Engineer: The target is a helix-turn-helix protein from Actinomycetes, possibly a single domain of it: MPPKKLPDQRTRVRRLKTPEVSELTGIPQSTLRWWRHEDRGPESYVLEGSVVYDEDKVLAWVDAQKAASVRGGVR

The starting design is an 83-residue minibinder: SSLSLSAAERKALLRSIKEVAGKGSKAEILAFIRENRKAIDDLIDVVFGDYEGESGTFKRLEKEDPEAAKLLAKVARFAAANQ

In silico complex, binder last:
Amino acid sequence: MPPKKLPDQRTRVRRLKTPEVSELTGIPQSTLRWWRHEDRGPESYVLEGSVVYDEDKVLAWVDAQKAASVRGGVR
Amino acid sequence: SSLSLSAAERKALLRSIKEVAGKGSKAEILAFIRENRKAIDDLIDVVFGDYEGESGTFKRLEKEDPEAAKLLAKVARFAAANQ
């Protein structure tokens, strides 16, 4: 009998198309597409012939950029 | 409209890209990008767009016109660096 905890309601993988990633990050679609061509930028892959991004991977990528470059704040 | 470029407009823009990026200085290429930013972004979205594989638009362009593909990639790189 499985544990009685509620089903995991946290993150579902949301798959975003390039325009949605552009809205989420503020990065132009053309830049995102060029970065994918260069094997750069947020993690992406092909599903049913279309390029998609997992939202959690995009946000993690943004967080890594922030972590590498943030200035100011309390030490 | 939710317009991308027509086929004729894409062909004309590719010709301009070959002329400007093939012979132009960095400053001339950046000026060309500024003057044509929306059209260039639309072309990048089409060529490097949502479809991948053997029939992908960039792969087809590389096969049919390698010089245009090379120079478009140069323009896309400059455009990405100068958002």

How does it sit on the target?

Analyst: All structures and binding outcomes here are computed, not measured. Binder helix 2 places D41, I44 and D45 against target S30, with D45 also salt-bridging target R33. Binder F48 joins A73, A76, R77 and A80 of helix 4 around target W34, while binder F48 and F58 touch target H37. In the loop after helix 2, binder D50 and E52 pair with target R33 and R36, respectively.

Engineer: The first step is A76M and R77D, written A76→M + R77→D. Both original residues rest against target W34. Does the variant gain or lose affinity?

Analyst: It is predicted to lose a great deal, so the starting design remains the incumbent. No reliable bound arrangement emerges. Methionine may crowd the tryptophan, or aspartate may cover it less well than arginine's long side chain.

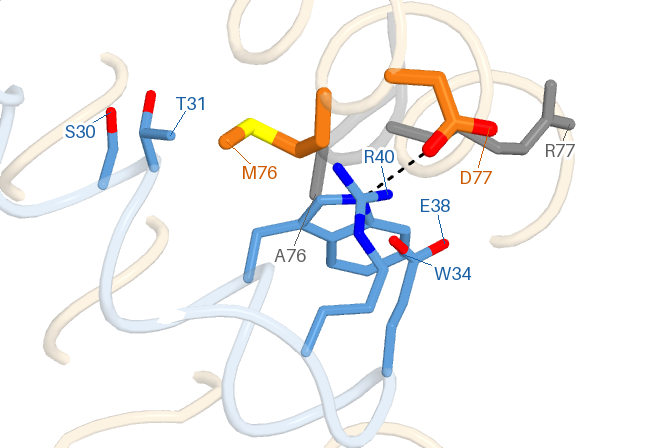
Binder A76→M + R77→D near target T31, W34 and E38, with old side chains gray, new ones orange and target residues blue. Here and below, any dashes link polar atoms that lie close in one sampled model; the text goes by what most predictions agree on, which may be fewer bonds.

Engineer: In D45→Y + A73→Y, the aspartate bonds to target R33 and the S30 backbone, and the alanine touches target W34. Does the binder attach better afterward?

Analyst: No, it is modelled as attaching far less well, with no dependable pose. Two large rings may not fit where short side chains meet the target helix.

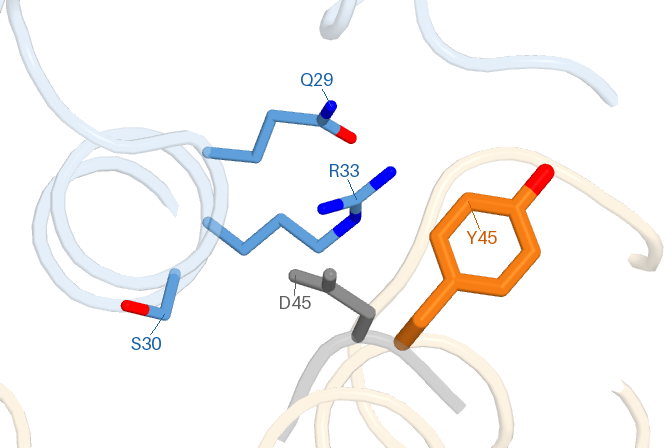
Binder D45→Y beside target Q29, S30 and R33.

Engineer: D45→N + E52→P changes that same aspartate and a glutamate that salt-bridges target R36 and touches target V46 and V51. Does this make the binder less effective?

Analyst: No, more effective in the prediction, and it becomes the incumbent. Binder N45 keeps the bond to the target S30 backbone and hydrogen-bonds to target R33, while binder P52 has no consistent partner. Both salt bridges thus appear dispensable. Proline may stiffen the loop, but either mutation could be responsible.

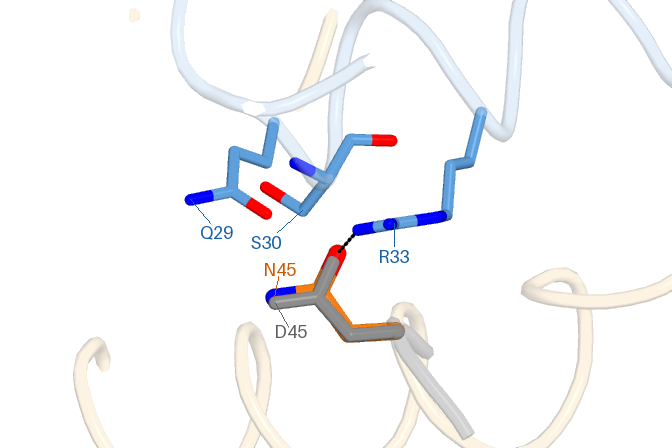
Binder D45→N beside target Q29, S30 and R33.

Engineer: Binder F48 now lies against target R33, W34 and H37, and binder R77 against W34. Is F48→A + R77→K likely to make the binder stickier?

Analyst: No, it is expected to be less sticky. Binder A48 reaches only target R33, and binder K77 just grazes target W34. Binder I44 and F58 pick up contact with W34, but apparently not enough to compensate.

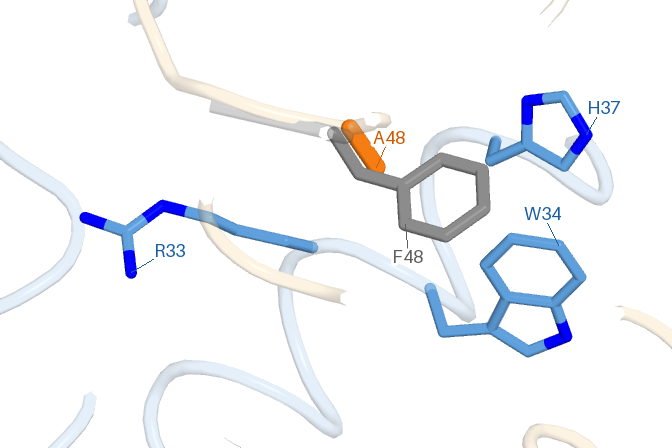
Binder F48→A with target R33, W34 and H37.

Engineer: F48→V + A73→H replaces two neighbours of target W34. Does it bind more tightly than the incumbent?

Analyst: No, its computed binding is much weaker. Binder V48 retains the phenylalanine's partners, and binder H73 touches target W34 and hydrogen-bonds to target E38. Binder R77 leaves W34 as I44 and F58 meet it. These contacts do not readily explain so large a drop.

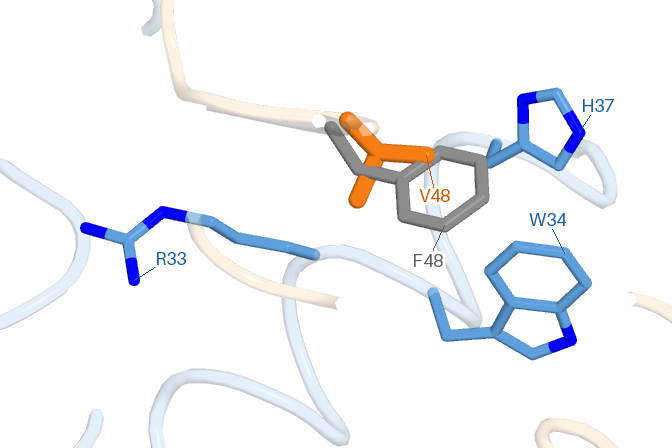
Binder F48→V with target R33, W34 and H37.

Engineer: Take F48→H + Q83→Y, changing the ring on target W34 and the terminal glutamine on target P28. Tell me whether it gains or loses affinity.

Analyst: It loses predicted affinity. Binder H48 keeps the same neighbours and adds a backbone hydrogen bond to target R33, while binder Y83 spreads over target I27, P28, T31 and W35. Broader contact is no guarantee: the more polar histidine may suit this patch less well.

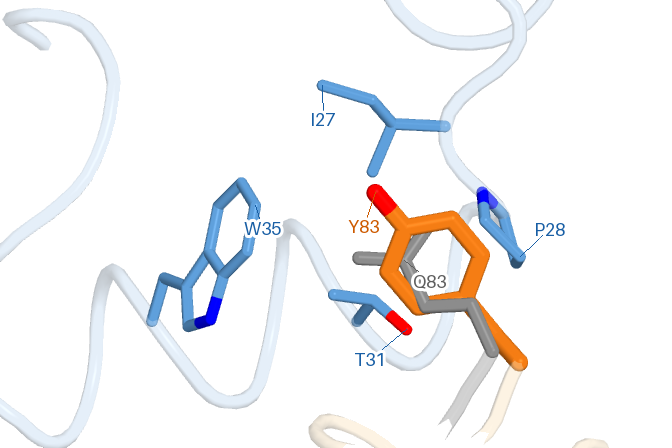
Binder Q83→Y with target I27, P28, T31 and W35.

Engineer: Binder D41 hydrogen-bonds to target S30, and binder F48 covers target W34 and H37. Can you say whether attachment improves after D41→Q + F48→Q?

Analyst: No, modelled attachment is far poorer, and the binder's placement becomes uncertain. Glutamine may be too long for the first site or too polar for the second.

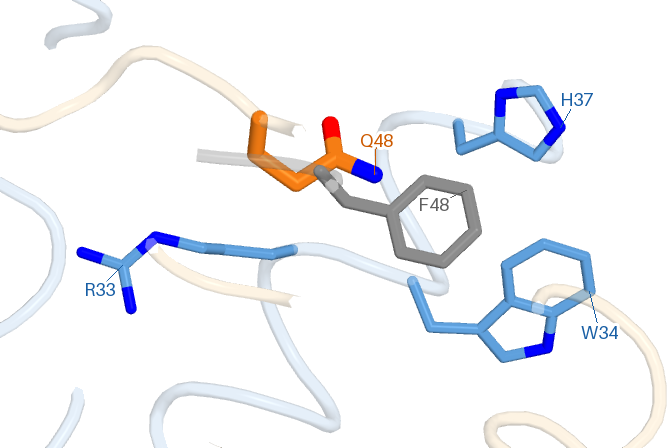
Binder F48→Q with target R33, W34 and H37.

Engineer: Does F48→R + A73→H, again at two contacts with target W34, render the binder less effective?

Analyst: Yes, far less effective by prediction, with no trustworthy complex. Arginine would put a positive charge near target R33, which could repel it, and histidine may crowd the alanine's site.

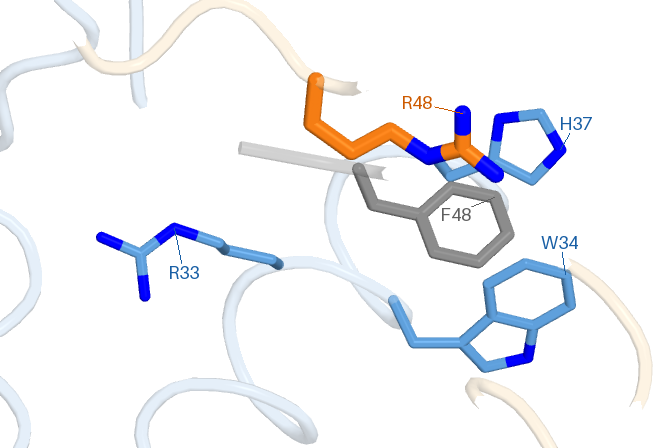
Binder F48→R with target R33, W34 and H37.

Engineer: N45→K + F48→L replaces the asparagine bonded to target S30 and R33 and the ring on target R33, W34 and H37. Is that likely to be stickier?

Analyst: No, it is expected to be much less sticky, and no clear docking emerges. Lysine cannot accept a hydrogen bond from arginine, and leucine lacks a flat aromatic face. Either could matter.

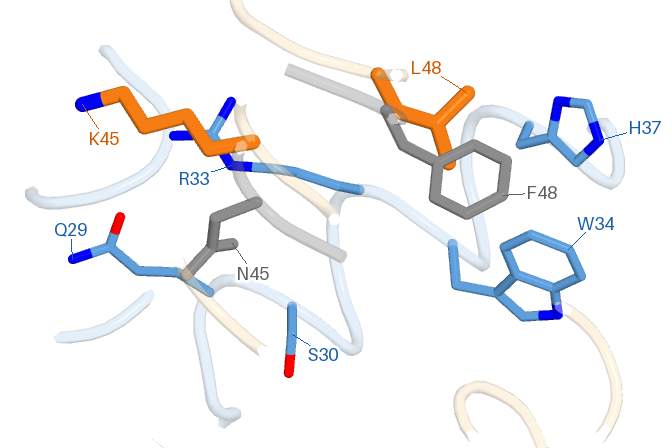
Binder N45→K + F48→L near target S30, R33, W34 and H37.

Engineer: Binder Y51 has no regular target contact, while binder A76 touches target W34. Does Y51→W + A76→V bind more tightly than the incumbent?

Analyst: No, far less tightly in the prediction, without a credible pose. Branched valine may be too wide beside target W34, although the enlarged loop residue could also contribute.

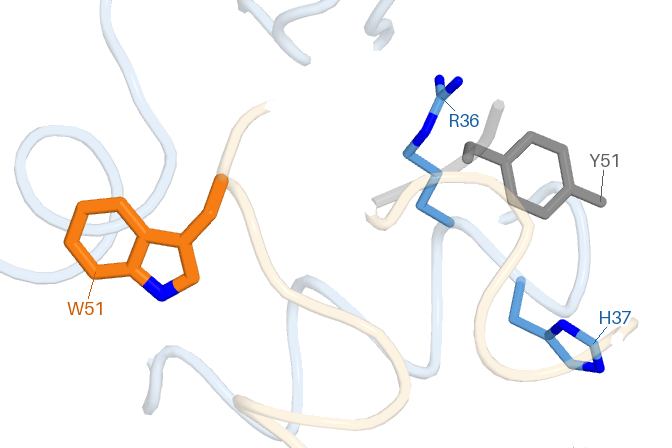
Binder Y51→W near target R36 and H37, with the variant laid onto the earlier design's pose.

Engineer: S4→R + Y51→E changes two loop residues, neither in steady contact with the target. Is affinity gained or lost?

Analyst: A large gain is predicted, making this the incumbent, with N45 and P52 carried along. Binder E51 salt-bridges target K17 and hydrogen-bonds to target S50. Binder P52 now touches S50 too, and binder D50 takes over from F48 in packing against target R33. Binder R4 finds no lasting partner, so glutamate anchoring the loop is a plausible explanation, though no variant separates the two mutations.

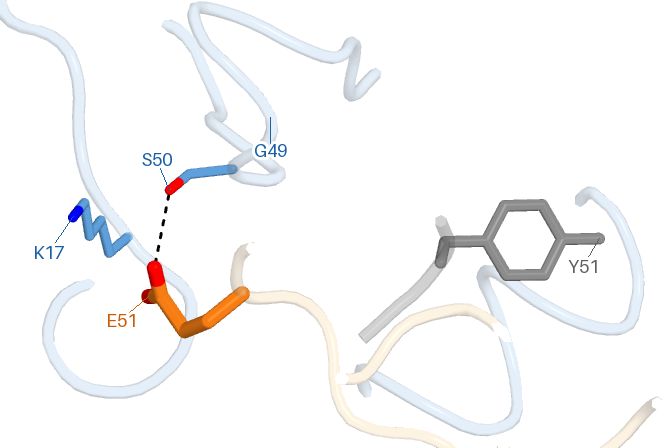
Binder Y51→E with target K17, G49 and S50, with the old binder laid onto the new pose.

Engineer: In F48→Q + A76→T, both old residues touch target W34, and the phenylalanine also meets target H37. Does the binder attach better than before?

Analyst: No, computed attachment is far worse, with no reliable pose to inspect. Polar side chains probably make a poorer surround for the tryptophan.

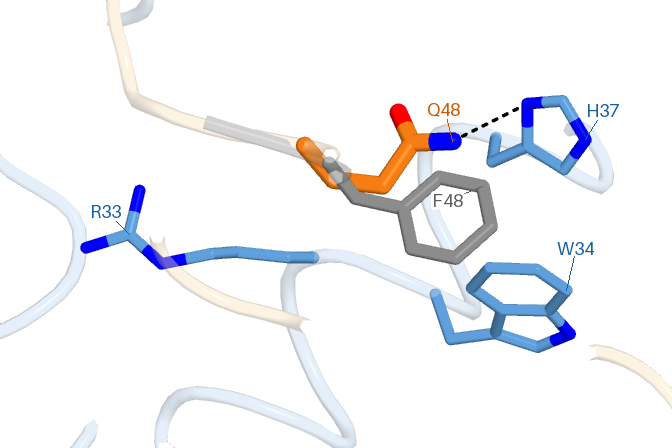
Binder F48→Q beside target R33, W34 and H37.

Engineer: Binder R37 brushes target T31, and binder D41 bonds to target S30. Does R37→P + D41→N make the binder less effective?

Analyst: Yes, it is predicted to be much less effective. Binder N41 keeps the bond to S30, and P37 makes no stable contact. Farther away, binder D50 loses its hydrogen bonds to target T18 and the V51 backbone. Proline may distort helix 2 and shift the loop beyond it.

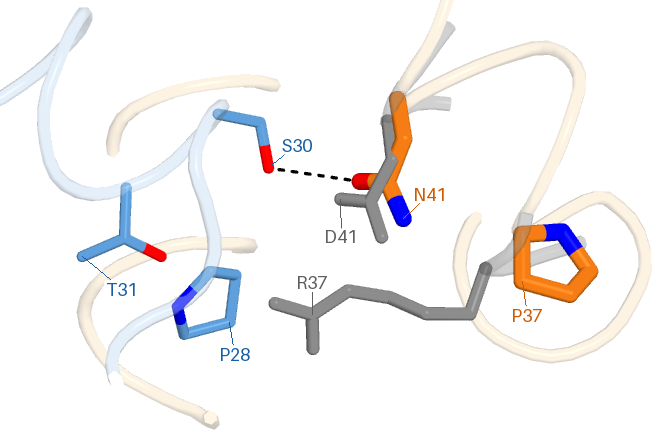
Binder R37→P + D41→N near target P28, S30 and T31.

Engineer: R37→M + F48→M alters that light contact with target T31 and the ring on target W34 and H37. Is the binder likely to get stickier?

Analyst: No, it is modelled as far less sticky. Binder M37 has no steady partner, and M48 still touches both target rings. Binder R77 gains a salt bridge to target E38, but binder E51 loses its bridge to target K17, which may matter more.

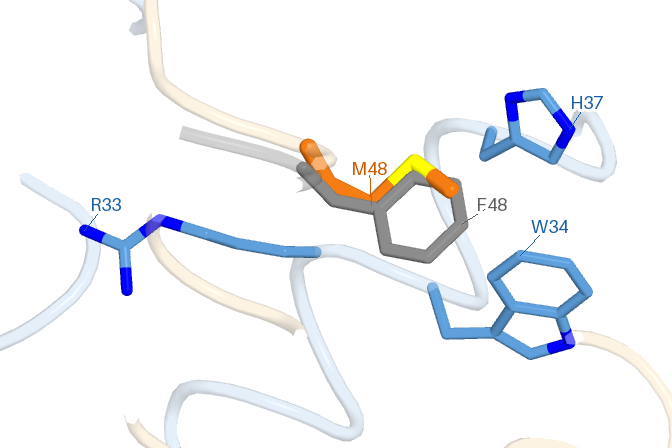
Binder F48→M with target R33, W34 and H37.

Engineer: F48→M + G49→A changes the same ring and the binder glycine that skims target R33. Is binding tighter than the incumbent's?

Analyst: No, predicted binding is far weaker. Binder M48 touches target R33, W34 and H37, and binder A49 still skims R33. However, binder D50 loses its backbone bond to target V51, and binder E51 again parts from target K17. The loop's position may depend on the ring, on glycine's flexibility, or on both.

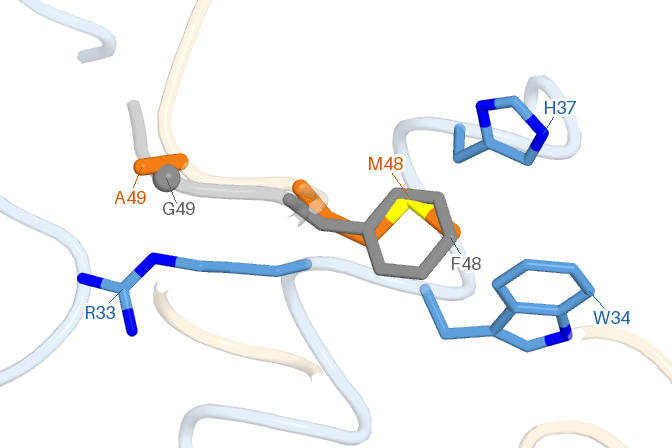
Binder F48→M + G49→A with target R33, W34 and H37.

Engineer: Binder P52 rests on target G49 and S50, and binder R37 just reaches target T31. Does R37→Q + P52→Y gain or lose affinity?

Analyst: It loses computed affinity. Binder Q37 has no consistent contact, and binder Y52 keeps only target G49. The binder G53 backbone gains a bond to target R36, but binder D50 loses its links to target T18 and R33. Proline may help hold the loop in shape.

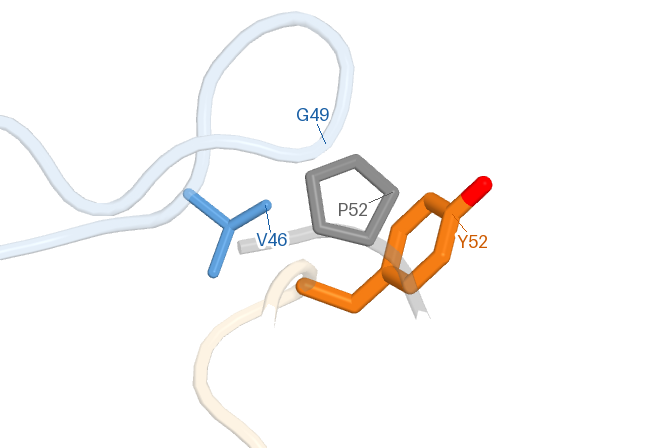
Binder P52→Y near target V46 and G49, with the old binder laid onto the new pose.

Engineer: E51→M + A76→Y replaces the partner of target K17 and S50 and an alanine against target W34. Does the binder attach better?

Analyst: No, it is expected to attach far less well, and its position is unresolved. Methionine cannot form the salt bridge, and tyrosine may collide with the tryptophan.

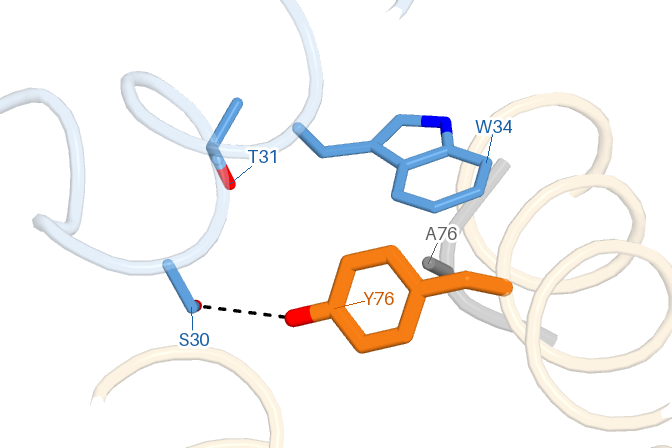
Binder A76→Y near target S30, T31 and W34.

Engineer: Which design comes out best overall?

Analyst: The one carrying S4→R + D45→N + Y51→E + E52→P. Its interface is confidently modelled, and its predicted binding is far better than the starting design's.

Its sequence is: SSLRLSAAERKALLRSIKEVAGKGSKAEILAFIRENRKAIDDLINVVFGDEPGESGTFKRLEKEDPEAAKLLAKVARFAAANQ

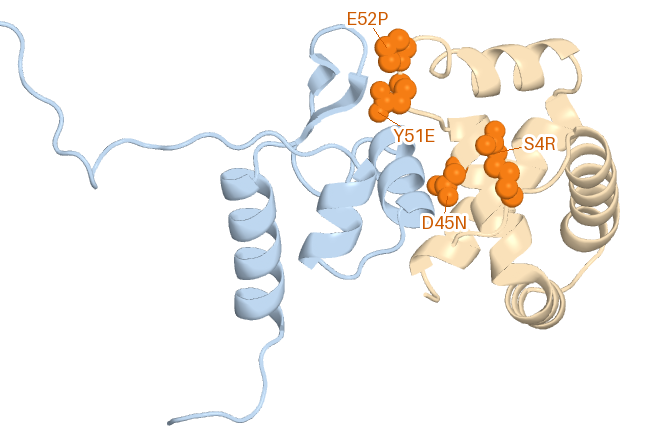
The whole final complex, with the target pale blue, the binder pale orange and side chains that differ from the start as orange spheres.

Engineer: What does this target want from a binder?

Analyst: The predictions favor a close fit around target W34 and H37: phenylalanines at binder 48 and 58, small alanines at 73, 76 and 80, and the long side chain of R77. Along helix 2, they favor binder D41 and I44 against target S30, with neutral N45 bonding to target S30 and R33. Binder Q83 adds a hydrogen bond to target T31.

They also favor an acidic binder loop, with D50 engaging target T18, R33 and the V51 backbone, binder E51 engaging target K17 and S50, and binder P52 resting on target G49 and S50.

They disfavor replacing binder F48, enlarging A73 or A76, putting a bulky or positive residue at 45, introducing proline into helix 2, or loosening the loop's bonds. Every step pairs two mutations, so each preference for a single position remains an inference.